# Fitting a nanobody to a type III secretion chaperone

A protein surface that mixes nonpolar, polar and charged side chains poses a problem of compensation: a binder must strip water from it while giving the polar groups it buries new partners. The surface here is formed by helices and loops of a type III secretion system chaperone from Comamonadaceae, and the binder is a 124-residue nanobody.

Target sequence: MNAVASSQPYSPQQVLAQAFDLEPALLFSETGQGQIQLDGALLHLQLYQENANVLLLMADLGQLPANDRRVIYQQMLVANSGWSALAGGALCTNESGERALLRLRLDLNTLDSEKLTHWLTAFVTAAEHWAAQLGAASPVHDQHAGAITASPQSVAFLHPIHLA

Starting nanobody: QVQLVESGGSLVQPGGSLRLSCAASGRTFSILTMGWFRQAPGKEREFVAAIRLIGGITNYADSAKGRFTLSRDNTKNTVYLQMNSLKPDDTAVYYCAAANVLRLRLREETVAYWGQGTQVTVSS

In silico complex, binder last:
């Protein structure tokens, strides 16, 4: 198999929206923000294409059980010692420690459409797995893609100021 | 450019078990989800189960939950449907399906590639 090298520009918006069977305008705002309700997690996306050409992924895995949080945090720390189980991302909490998050930053300059699709798939799969594994409160059953409501705390992690 | 080859369909008694397989070949790296639909005589084709190839997360139709298990081998492009506690209502042609989308609950219109189908008959 020949080494794959991509010199062709691609549309991250189209690749990402197509993976969820959406048109890009239904997924992304004019500022590059998007959100998708997954089975077990709420996925936030932020594209920055002017300067950094970066995709930020953040999955809100839900509220952790109130009991045994020390054990849960230890489980999360142990999970972070492995590379493949988190799709190269980081498992963490919001500021209050009550919600679990999975986060990943992708440099779009190093990817093509196939590699971006691969990393997105691995991330979504890891998010759904860890939402279940940590006992986080599951999202309400939802048949709609492109859920529009974003958590203010989750959106703050994706704000452009955090990239500068 | 993707071919799906099913196997394993046969005649089985009620309460019995059967394992179907589907192997994908060709330019498969765009395939994100694989699964199974079935079509009983005189009925519309219906979703049975799907698995996301990376990570192995599954989704099942209500009629399959608890009785059917969808899995994949250590390579990424062969999936298996283990069917236990089979009932006459499970009699159908089972179709392997592959899609370029992450959603596990597939619809017919989002399926990119279909197999030719394998007959499962549950009868005493």
């Amino acid at each position: 198999m020949n080494a794959v090298a991509s010199s062709q520009p691609y549309s991250p918006q189209q690749v990402l929206a197509q993976a969820f069977d959406l048109e890009p305008a239904l997924l992304f705002s004019e500022t590059g923000q998007g959100q998708i309700q997954l089975d077990g997690a709420l996925l936030h996306l932020q594209l920055y294409q002017e300067n950094a050409n970066v995709l930020l992924l953040m999955a809100d895995l839900g509220q952790l059980p109130a009991n045994d949080r020390r054990v849960i945090y230890q489980q999360m720390l142990v999970a972070n010692s492995g590379w493949s189980a988190l799709a190269g991302g980081a498992l963490c909490t919001n500021e209050s420690g009550e919600r679990a998050l999975l986060r990943l930053r992708l440099d779009l300059n190093t990817l093509d459409s196939e590699k971006l699709t691969h990393w997105l798939t691995a991330f979504v799969t890891a998010a759904e797995h860890w939402a279940a594994q940590l006992g986080a409160a599951s999202p309400v059953h939802d048949q709609h893609a492109g859920a529009i409501t974003a958590s203010p705390q989750s959106v703050a992690f994706l704000h452009p100021i955090h990239l500068a | 450019q993707v071919q799906l080859v099913e196997s394993g369909g046969s005649l089985v008694q009620p309460g019995g078990s059967l394992r179907l397989s589907c192997a994908a070949s060709g330019r498969t790296f765009s395939i994100l989800t694989m699964g199974w639909f079935r079509q009983a005589p005189g009925k519309e084709r219906e979703f049975v189960a799907a698995i996301r190839l990376i990570g192995g997360i599954t989704n099942y139709a209500d009629s399959a939950k608890g009785r059917f298990t969808l899995s994949r081998d250590n390579t990424k492009n062969t999936v298996y449907l283990q069917m236990n506690s089979l009932k006459p209502d499970d009699t159908a042609v089972y179709y392997c399906a592959a899609a370029n989308v992450l959603r596990l609950r597939l619809r017919e219109e989002t399926v990119a590639y279909w197999g030719q189908g394998t007959q499962v008959t549950v009868s005493s």

Every structure and binding outcome below is predicted, and none is measured. Numbering runs sequentially along each chain and follows no antibody scheme. Each mutant is made from, and compared with, the working design, the best sequence up to that point.

## The CDR2 and CDR3 loops

For this binder, R to Y at position 103 with R to H at position 107 is predicted to be binding-neutral. Both mutations remove positive charge from CDR3, the third binding loop. Neither the starting design nor the mutant can be placed reliably on the target, and the start remains the working design.

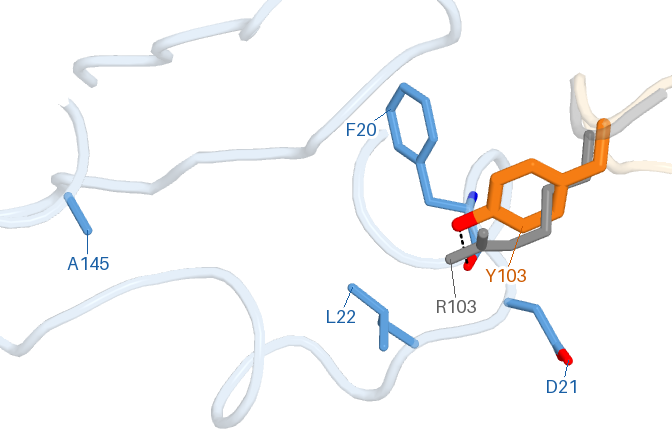
R to Y at binder position 103 is shown with target F20, D21, L22 and A145, with the old side chain gray, the new one orange and the target residues blue. These views use one predicted model apiece and draw its polar contacts as dashes; some don't hold up in repeat predictions, and the text doesn't count them.

With N to G at position 59 and L to P at position 102, the modelled grip on the target loosens. Glycine adds backbone freedom in CDR2, while proline removes a backbone hydrogen-bond donor in CDR3. Without a dependable complex, neither can be blamed.

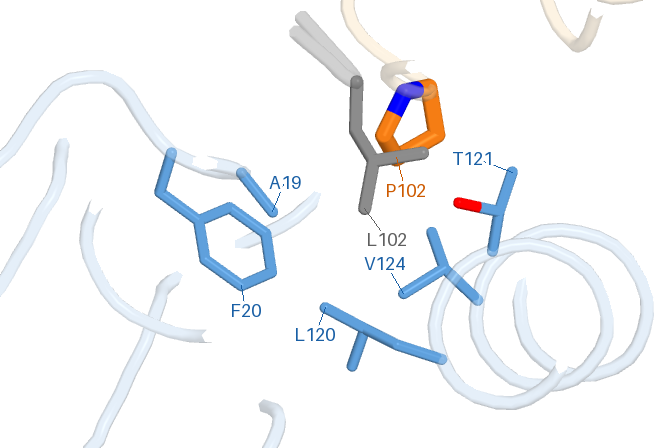
L to P at binder position 102 is shown with target A19, F20, L120, T121 and V124.

According to the prediction, R to K at position 52 and I to P at position 54 make the binder worse at holding the target. These CDR2 mutations shorten a basic side chain and constrain the backbone, but the placement remains too uncertain for contacts to explain the loss.

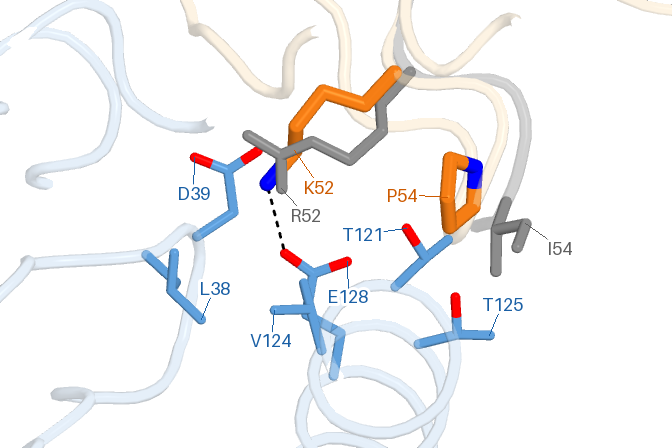
R to K at position 52 and I to P at position 54 appear near target D39, T121, T125 and E128, with the old binder laid onto the new pose.

Combining G to D at position 55, N to G at position 100 and R to Q at position 107 is expected to hinder binding. CDR2 gains an acid, and CDR3 loses a side chain and a charge. Again there are no trustworthy contacts to interpret, and the starting design stays.

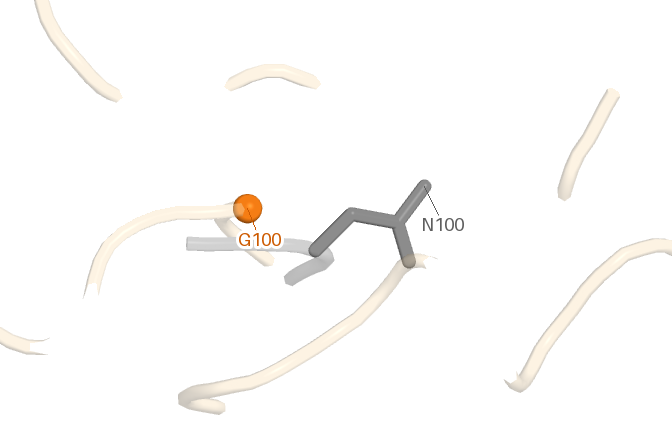
N to G at binder position 100 is shown, with no target residue close enough to draw.

With N to K at position 100, V to T at position 101 and L to M at position 102, the predicted grip tightens greatly. A well-defined complex now emerges. In CDR3, K100 rests against target Q18, and T101 hydrogen-bonds to the backbone of target A19. Binder M102 pairs its own backbone with that of A19 and lies among target A19, F20, L120, T121 and V124. Flexible, unbranched methionine plausibly suits this largely nonpolar patch, although the three mutations share the credit. All enter the working design.

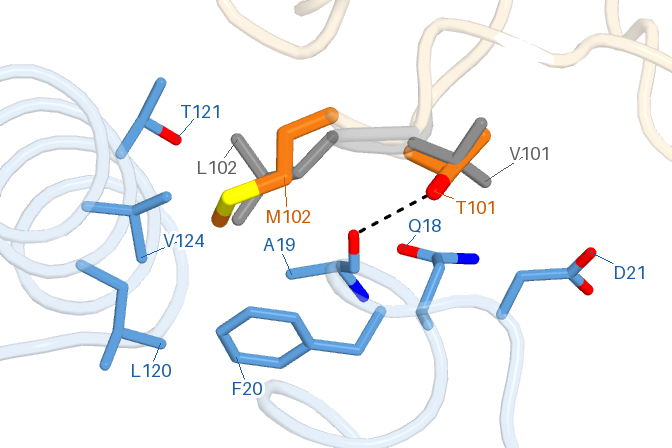
V to T at binder position 101 and L to M at position 102 are shown with target Q18, A19, F20, L120 and V124.

## The acidic rim and the helical face

F to Y at position 29, R to Y at position 52 and R to E at position 105 leave the binder far worse at holding the target in the prediction. Beforehand, F29 in CDR1 contacts target E114, and binder R105 forms a salt bridge with target D39. Binder R52 lies against target T121, hydrogen-bonds to T125 and pairs with E128. The mutant has no reliable placement, perhaps because it removes both arginines and brings an acid toward D39. It is discarded.

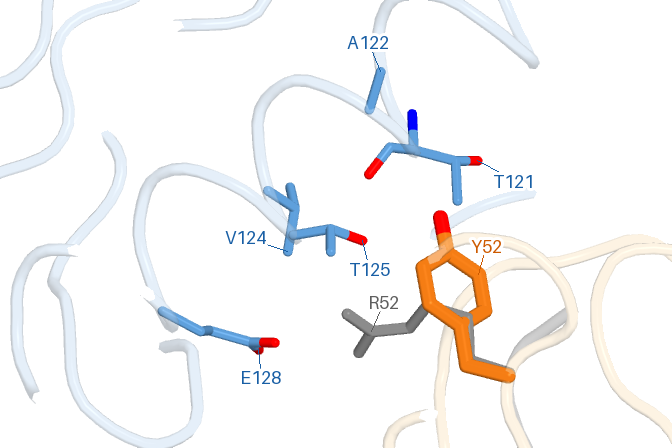
R to Y at position 52 appears near target T121, T125 and E128, with the mutant laid onto the earlier design's pose.

For this binder, F to L at position 29 with I to R at position 57 helps predicted binding. In CDR2, I57 only grazes target T125 and E128, whereas R57 forms salt bridges with target D39 and E128. Charge pairing is the likelier source of the gain, since the smaller L29 scarcely reaches target E114, but neither mutation is tested alone. Elsewhere, binder T101 gains contact with target D21, and binder R103 loses contacts with target F20 and Q37. Both mutations are kept.

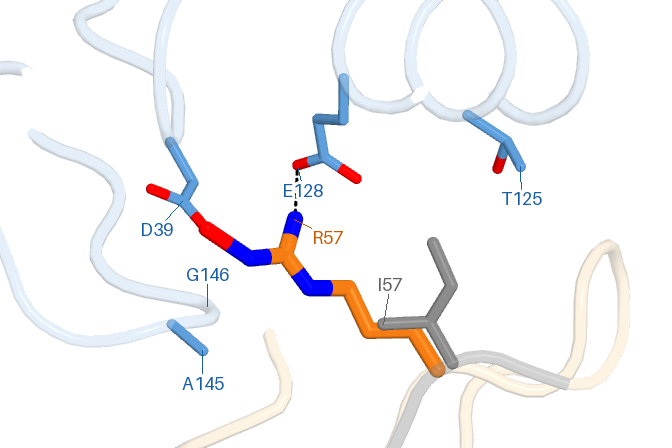
I to R at binder position 57 is shown with target D39, T125, E128 and A145.

With R to T at position 57, T to V at position 101 and M to L at position 102, the computed grip loosens sharply. Binder T57 hydrogen-bonds to target E128 but cannot replace the salt bridges. V101, lacking a hydroxyl, loses the hydrogen bonds to the target backbone at A19 and D21. L102 keeps the backbone pairing but no longer reaches target V124, and the binder shifts. Any of these losses may contribute, and the working design stands.

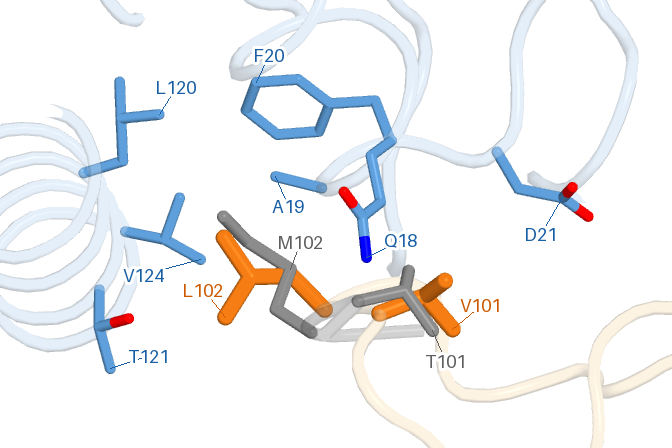
T to V at binder position 101 and M to L at position 102 are shown with target A19, F20, D21 and V124.

According to the prediction, S to Y at position 30 and R to K at position 52 make the binder much worse at holding the target. In CDR1, Y30 keeps serine's contact with target E114, adds a hydrogen bond to its backbone and reaches T117. K52 still pairs with target E128 but leaves T121. Meanwhile, binder I54 loses target H118 and A122, and R57 loses its bridge to target D39. The weakening across CDR2 appears to outweigh the new contacts, and neither mutation is kept.

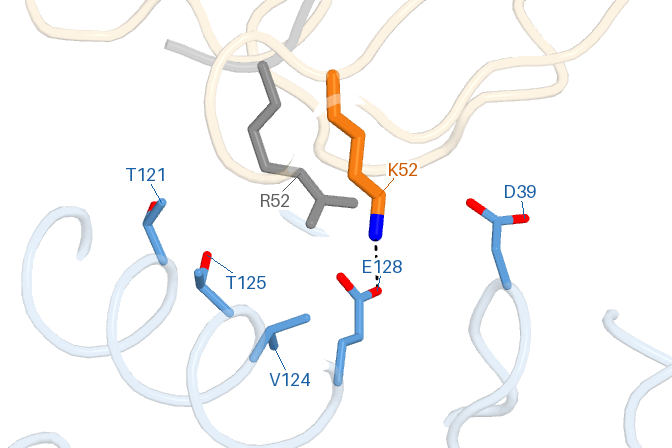
R to K at binder position 52 is shown with target D39, T121, T125 and E128.

Introducing I to Y at position 54 and M to F at position 102 is predicted to hinder binding. Binder I54 lies across target H118, T121 and A122, with a backbone hydrogen bond to T125, while Y54 retains only T121. F102 reproduces methionine's contacts, so suspicion falls on a poorly accommodated ring at position 54, though the pair cannot be separated. Both are dropped.

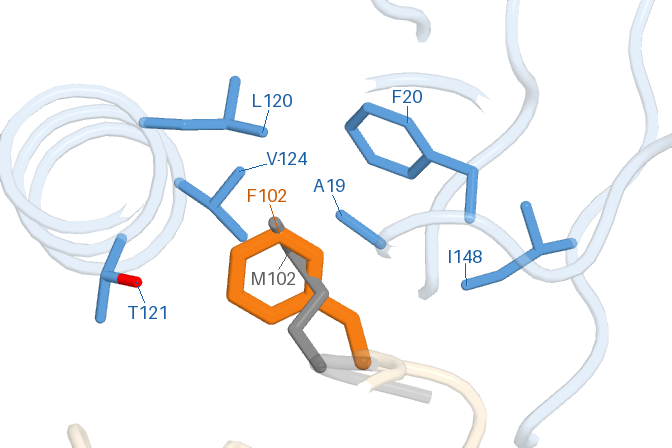
M to F at binder position 102 is shown with target A19, F20, L120, V124 and I148.

## The CDR1 and CDR3 surfaces

With R to M at position 27 and N to H at position 59, the modelled grip neither tightens nor loosens appreciably. Methionine gives up the salt bridge between R27 in CDR1 and target E114, and position 59 makes no lasting contact with either side chain. That bridge therefore seems to contribute little. The working design is unchanged.

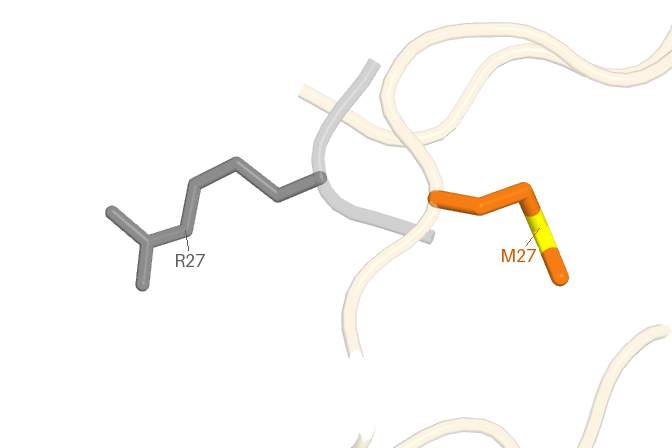
R to M at position 27 appears with the old binder laid onto the new pose and no target residue close enough to draw.

L to A at position 32 and R to K at position 52 are predicted to make the binder worse at holding the target. L32 in CDR1 contacts target A19 and T117, whereas alanine merely brushes T121. K52 again keeps target E128 and loses T121, and the binder shifts. This mutant is also set aside. Every mutant carrying K52 has fared worse, which suggests a preference for arginine's broad guanidinium group, although lysine is never tested alone.

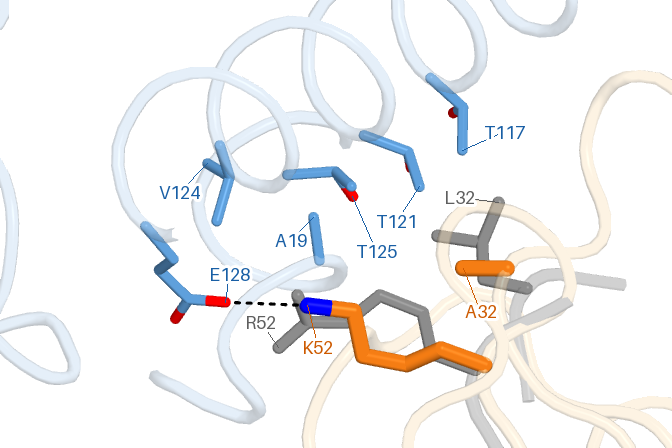
L to A at binder position 32 and R to K at position 52 are shown with target A19, T117, T121 and E128.

For this binder, M to R at position 102 severely hinders predicted binding. Methionine sits among target A19, F20, L120, T121 and V124, and with arginine no dependable complex is found. The probable cause is the cost of burying a charge in a largely nonpolar patch. M102 stays.

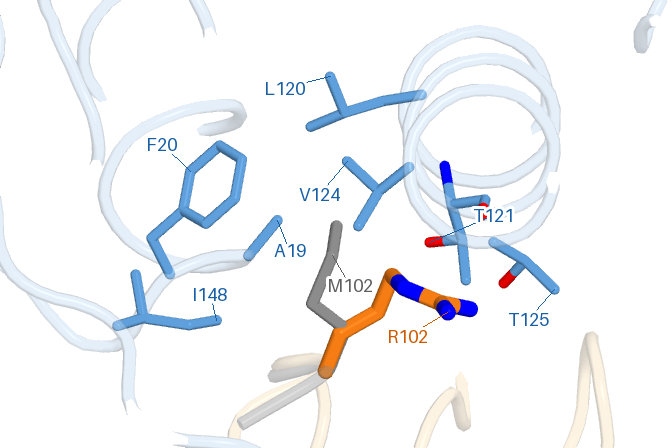
M to R at position 102 appears near target A19, F20, L120 and V124, with the mutant laid onto the earlier design's pose.

With L to T at position 32, the computed grip tightens. The residue trades contacts with target A19 and T117 for one with T121, while binder T101 lets go of target D21. A compact, branched side chain may fit the helix better than leucine while filling more space than alanine, but the contacts alone do not explain the gain. T32 joins the working design.

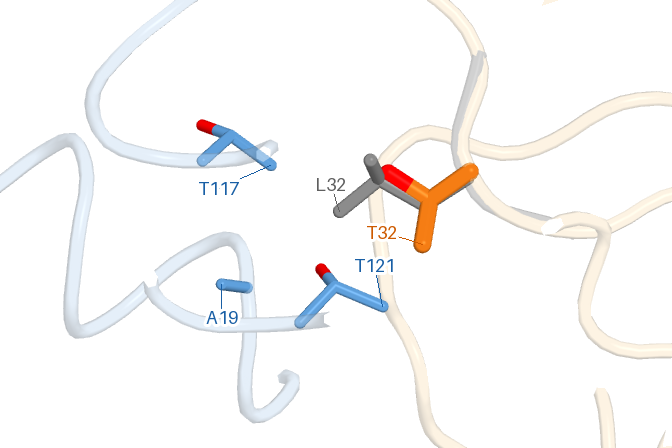
L to T at binder position 32 is shown with target A19, T117 and T121.

According to the prediction, R to S at position 103 and T to V at position 110 make the binder better at holding the target. Neither new CDR3 residue makes firm contact. R103 skims target A19, F20 and D21, and serine skims A19, D21 and I148, while V110 touches target D21 more lightly than threonine does. However, binder L104 and R105 now settle against target G146 and H144, respectively, so the benefit may come indirectly from a better-seated loop. Both mutations are kept.

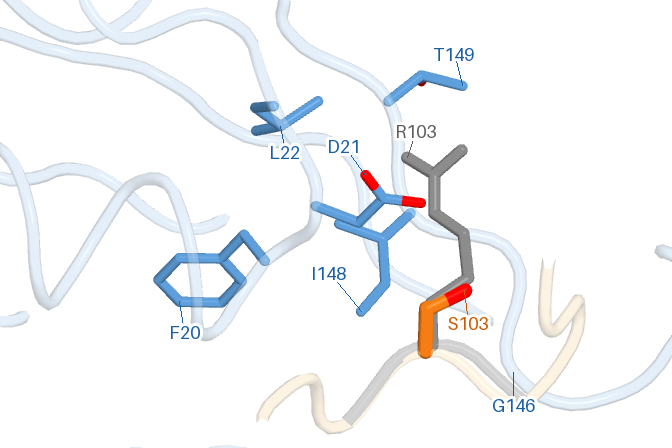
R to S at binder position 103 is shown with target F20, D21, G146 and I148.

## The whole interface

This last working design is the best overall, and it is predicted to bind far better than the start, through a confidently modelled interface. It carries the new residues L29, T32, R57, K100, T101, M102, S103 and V110.

Final nanobody: QVQLVESGGSLVQPGGSLRLSCAASGRTLSITTMGWFRQAPGKEREFVAAIRLIGGRTNYADSAKGRFTLSRDNTKNTVYLQMNSLKPDDTAVYYCAAAKTMSLRLREEVVAYWGQGTQVTVSS

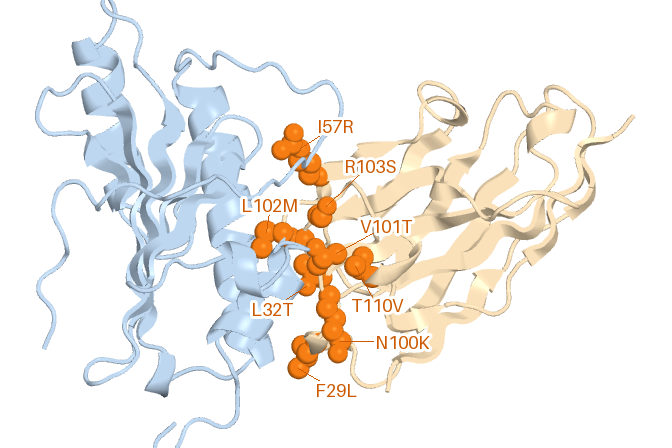
The final complex is shown with the target pale blue, the binder pale orange and the side chains that differ from the start as orange spheres.

The predictions favor a flexible nonpolar side chain at binder position 102, where methionine pairs its backbone with target A19 and contacts F20, L120, T121, V124 and I148. Beside it, K100 lies against target Q18, and T101 offers a hydroxyl to the target backbone. Along the target helix around T121, they favor branched side chains of modest size, namely binder T32 and I54.

At the acidic rim, the models prefer arginine at binder positions 52 and 57, both pairing with target E128 and the latter also with D39. Binder R27 and R107 pair with target E114 and D21, but positive charge is not needed everywhere: R27 appears dispensable, and serine serves at position 103. The clearest thing to avoid is arginine at position 102. On the weaker evidence of combined mutations, the predictions also disfavor replacing R52 or R57, removing the hydroxyl at position 101, and placing tyrosine or proline at position 54.